The target is an acetyltransferase from Prevotellaceae, possibly a single domain of it.

Target sequence: MEVKVTVNNDGGTVTAYEEGTQVGQLDFVFMQGGLSIEHTRTFKGHEGKGVAGDLVQAATDYAVDHNLKVRPLCSYAEAWYERHPQYSGMLV

Starting nanobody, numbered sequentially along the chain: QVQLQESGGGLVQAGGSLRLSCAASGNISSILLTGWYRQAPGKEREFVAGILSNGNTSYADSVKGRFTISRDNAKNTVYLQMNSLKPEDTAVYYCAVDLLRTKNYGSRYPYWGQGTQVTVSS

In silico complex, binder last:
């Protein structure tokens, strides 16, 4: 699985691919001092493969690399941070 | 590839202190997270404390206020200062790192140390 982070002035997306086919997407927006994860989805037919978790992991890695805090607004992202307490210091 | 060497474990009486060290070597330029985890007999491994490349720290609720994680970048070493130790803290403590390679976000290579025993007697 490959994951790409695409950024623009207002936020960005994390996209996941299997063999060149997009299998999921995470949307985030920038805010003061961080990014807010707004929506996380796995495309139909690709559920149960850890795609959503990989998307949140990539957004988190991006945020750490760019010294940004994270607001996990979507319910999947919120649950992911509950399961990954090693990133709790990132939360706003 | 990364090598991790834990040290500082041992036997200590309740109320005492220990400092664990995790020295990293090898291809370490892209460490994103260094964490301490512990596993007591018959229990699953649990997160204890972590420090991110940007300096943010995290602690399990059971250790907040008693344990402090810190990093010495010159020595590529992360420390866990453990104060006010309790018998419940008895476990093997593992250091682990996650690497971020070449801006390939989401690609994880966790490396684990071999563990150091901490035993807290009552």

All structures and effects on binding described here are computed, not measured.

The first candidate replaces R with G at position 108, in the binder's CDR3, and is expected to be a far weaker binder than the starting design. R108 forms a salt bridge with target D61, hydrogen-bonds to Y87 and lies against Q57. Glycine has no side chain to do any of this, and the complex cannot be modelled reliably. The starting design remains the incumbent, the best so far, on which each candidate is built.

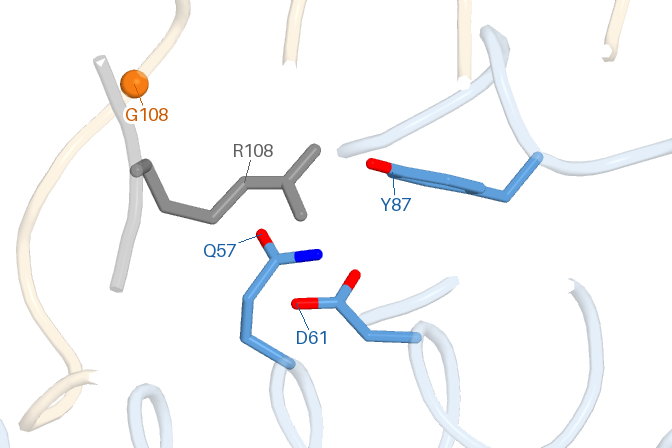
R to G at position 108 beside target Q57, D61 and Y87, with the old side chain gray, the new residue orange and the target blue. Dashes in these pictures mark polar contacts in a single prediction; the text goes by what most predictions agree on, which may be fewer bonds.

Combining L to I at position 52 (CDR2) with Y to M at position 105 (CDR3) scores far below the incumbent. I52 keeps the leucine's contacts with target V64, Y87 and M90. Y105 rests against target V5, A58, D61, Y62 and D65 and hydrogen-bonds to D65, whereas methionine finds no lasting partner. The binder shifts, and its L32, G106 and R108 lose their interactions with target D61, which may explain the drop.

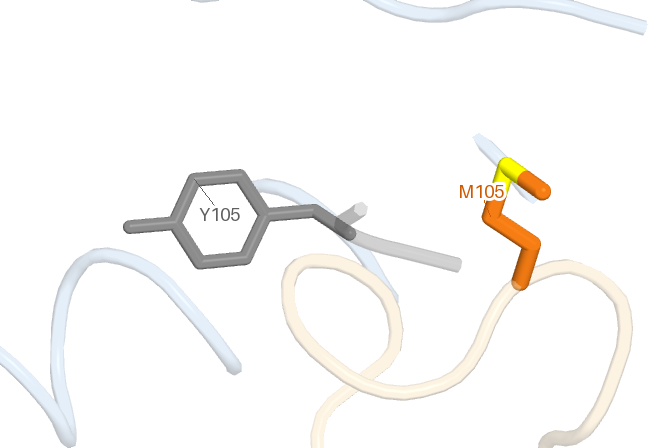
Y to M at position 105, with no target residue near enough to draw.

With L to I at position 33 (CDR1), S to D at position 53 and S to I at position 58 (both CDR2), predicted binding is greatly reduced. In the incumbent, L33 touches target Q86 and S53 only grazes V64. S58 hydrogen-bonds to the target backbone at Q86, S88 and G89, which isoleucine's side chain cannot do. That is a plausible cause, but there is no dependable structure to check.

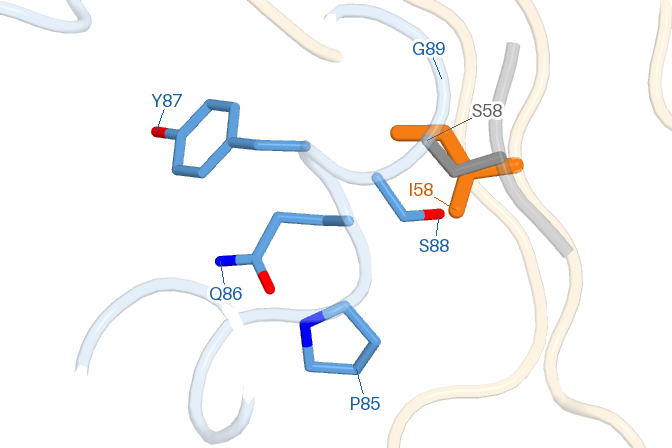
S to I at position 58, with target residues P85 through G89.

The next candidate carries N to S at position 54 (CDR2), Y to P at position 105 and R to W at position 108, and is computed to be highly unfavorable. Binder N54 is only lightly engaged, but the other replacements remove the tyrosine ring and the charge that pairs with target D61, while proline constrains the loop. The binding mode is uncertain, and the effects cannot be separated.

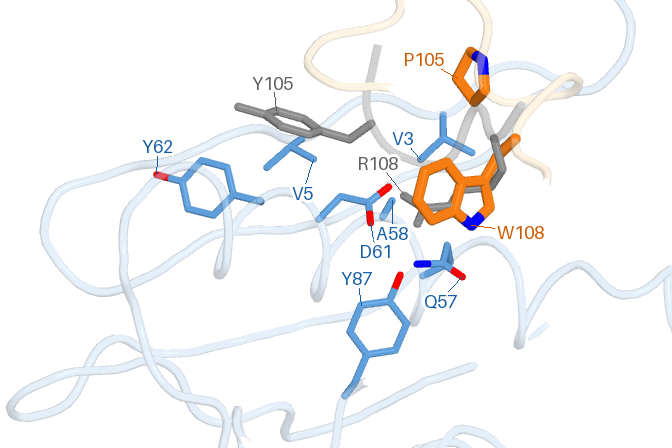
Y to P at position 105 and R to W at position 108, with target residues including Q57, A58, D61, Y62 and Y87.

L to W at position 32 (CDR1), N to L at position 54 and S to G at position 58 together score far below the incumbent. Binder L32 sits against target D61 and V64, and tryptophan adds bulk there, while glycine removes the hydroxyl at 58. Without a reliable complex, no single replacement can be blamed.

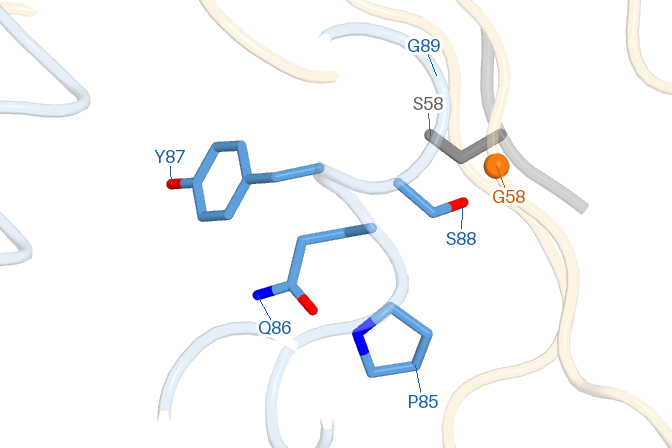
S to G at position 58, with target residues P85 through G89.

A much weaker binder is also expected from L to Y at position 32 with S to N at position 58. Asparagine can form hydrogen bonds, but its longer side chain may not fit where serine meets the target backbone. The model settles on no clear arrangement, so the tyrosine's part is unknown.

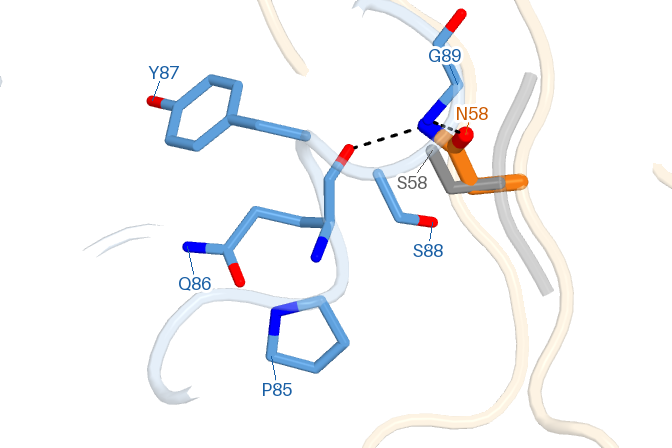
S to N at position 58, with target residues P85 through G89.

Predicted binding falls sharply with N to D at position 56 (CDR2), S to I at position 58 and R to H at position 108. N56 normally lies against target G89, and the candidate also gives up the serine hydroxyl and the arginine's full charge. Its placement is too uncertain to show which matters.

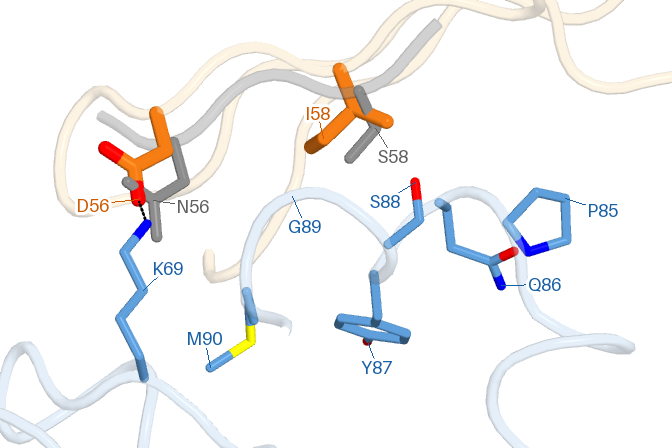
S to I at position 58 and N to D at position 56, with target K69 and P85 through M90.

Pairing S to V at position 58 with Y to F at position 105 is computed to be unfavorable. Each replacement removes a hydroxyl. V58 only brushes the target's P85 to G89 stretch, and F105 leaves the tyrosine's site for target E2. In the shifted complex, binder L32 and L33 reach target Y87 and R101 pairs with D54, but this apparently does not offset the lost hydrogen bonds and the broken salt bridge from R108 to target D61.

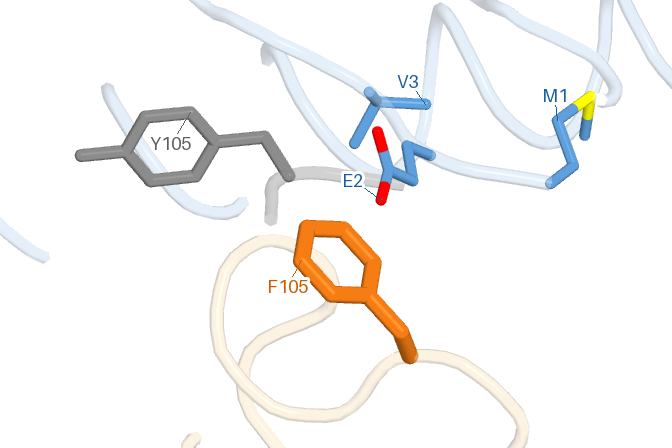
Y to F at position 105, with target M1, E2 and V3.

The candidate with S to T at position 53 and S to Q at position 58 scores far below the incumbent. No trustworthy complex emerges. Since S53 hardly meets the target, the longer glutamine at 58 is the likelier cause.

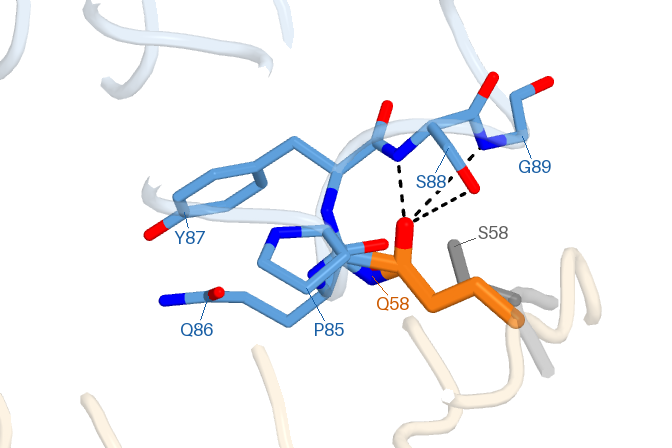
S to Q at position 58, with target residues P85 through G89.

On its own, S to R at position 58 greatly reduces predicted binding. The binder can no longer be placed with confidence, and here this position alone is responsible. The target backbone at Q86, S88 and G89 seems to need a short polar partner.

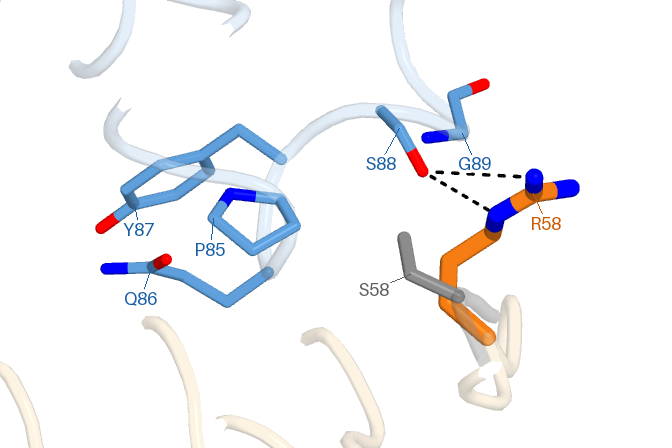
S to R at position 58, with target residues P85 through G89.

Y to E at position 105 leaves predicted binding essentially unchanged, and the incumbent stays. Glutamate keeps none of the tyrosine's contacts, and binder G106 loses its backbone hydrogen bond to target D61. The contacts do not explain this tolerance, but it cautions against blaming earlier losses on the missing tyrosine alone.

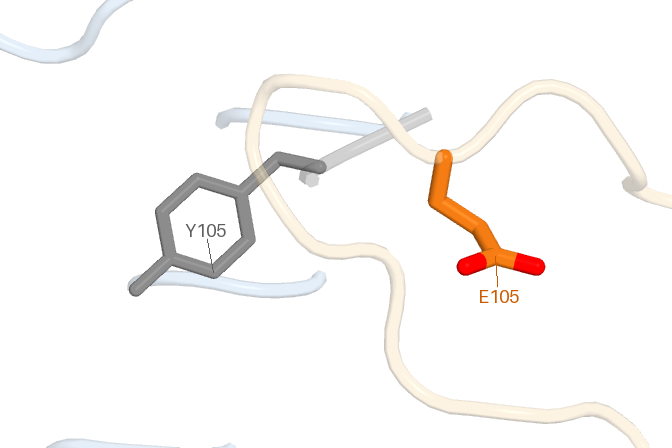
Y to E at position 105, with no target residue within drawing range.

L to F at position 52, S to L at position 53 and N to D at position 56 give a candidate expected to be a weaker binder. F52 keeps the leucine's contacts and adds target G89, while L53 remains peripheral. D56 trades its contact with target G89 for a salt bridge with K69, and binder L33 reaches Y87. These apparent gains leave the decline unexplained.

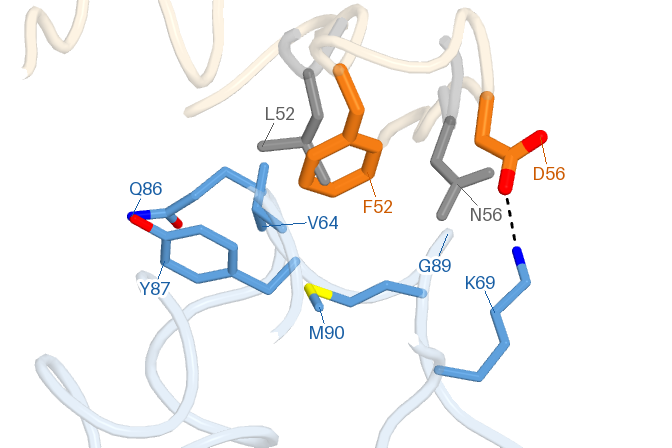
L to F at position 52 and N to D at position 56, with target V64, K69, Q86, Y87, G89 and M90.

S to G at position 58 with L to P at position 100 (CDR3) scores below the incumbent. Glycine loses the serine's hydrogen bonds, and proline loses the leucine's contact with target D65. Binder N56 now touches target M90 and T57 forms a backbone hydrogen bond with G89, evidently too little to compensate.

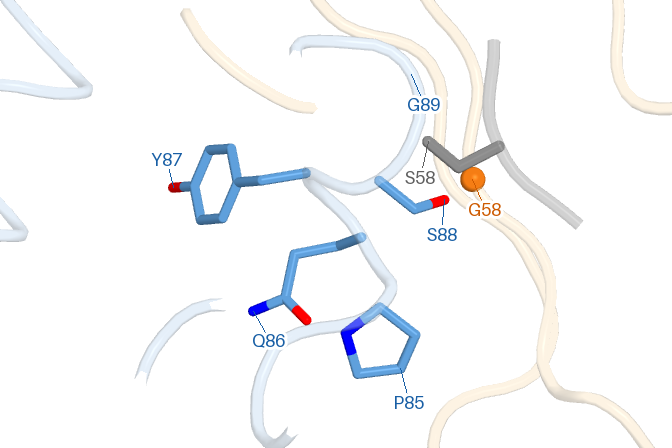
S to G at position 58, with target residues P85 through G89.

With L to W at position 32 alone, predicted binding is improved, and this candidate becomes the incumbent. Tryptophan meets the same target residues as leucine, D61 and V64, and its broad ring probably covers this helix surface better. Binder N56 also gains a hydrogen bond to the target backbone at G89. The earlier loss involving W32 therefore points to its companion replacements.

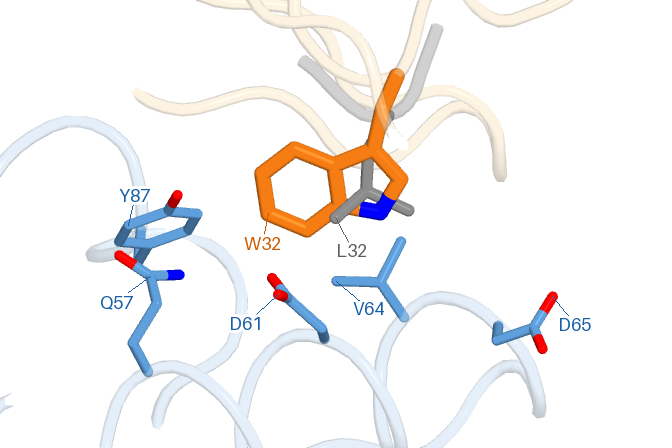
L to W at position 32, with target Q57, D61, V64, D65 and Y87.

Adding L to F at position 33 and R to H at position 108 is computed to be favorable, and both are carried forward. F33 contacts target Q86 as leucine does, now with a flat ring. H108 exchanges arginine's salt bridge with target D61 for a hydrogen bond, lies against both D61 and Q57, and keeps the hydrogen bond to Q57. A full positive charge thus seems dispensable here, though neither replacement can be credited alone.

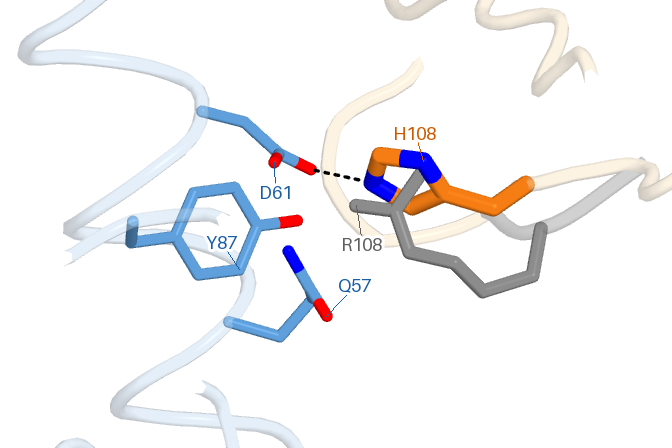
R to H at position 108, with target Q57, D61 and Y87.

W to F at position 32, with D to E at position 98 and K to R at position 103 (both CDR3), scores above the incumbent and replaces it. F32 retains target D61 and V64 and adds Y87. D98 and K103 have no persistent contacts in the outgoing incumbent, whereas the longer E98 grazes target Q86 and Y87, and R103 grazes M1, E2 and V3. Any of the three may contribute.

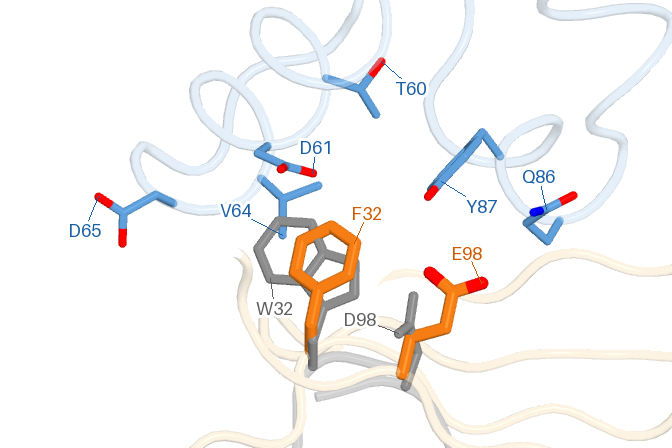
W to F at position 32 and D to E at position 98, with target T60, D61, V64, D65, Q86 and Y87.

This candidate is the best overall, with a confidently modelled interface and predicted binding far above the start. It carries the new residues F32, F33, E98, R103 and H108.

Final sequence: QVQLQESGGGLVQAGGSLRLSCAASGNISSIFFTGWYRQAPGKEREFVAGILSNGNTSYADSVKGRFTISRDNAKNTVYLQMNSLKPEDTAVYYCAVELLRTRNYGSHYPYWGQGTQVTVSS

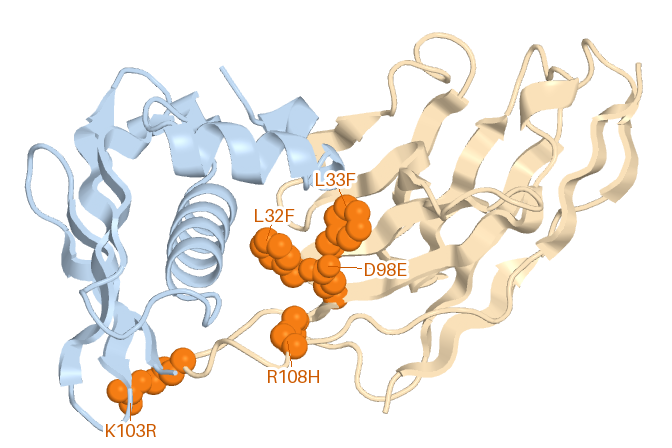
The final complex, with the target pale blue, the binder pale orange and side chains that differ from the start as orange spheres.

The predictions favor a binder that holds both the target helix bearing Q57, D61 and V64 and the stretch from P85 to M90. The clearest preference is serine at binder position 58, hydrogen-bonded to the target backbone: every candidate that replaces it scores lower, whether with a smaller, larger or nonpolar residue. Nearby, binder N54 and N56 supply further hydrogen bonds to the target backbone. Nonpolar packing comes from an aromatic ring at 32 and leucine at 52, against target V64 and Y87, and from F33 and framework F47, against Q86.

Target Q57 and D61 are best given hydrogen-bonding or positively charged partners from CDR3. In the final model, binder R101 bonds to both, and Y105 hydrogen-bonds to D61 while lying along V3, D54, Q57 and A58, although glutamate at 105 is tolerated in the starting design. At position 108 the predictions accept arginine or, in the later designs, histidine, and argue against glycine. They also give no reason to trade the existing CDR2 contacts for added bulk or a salt bridge to target K69.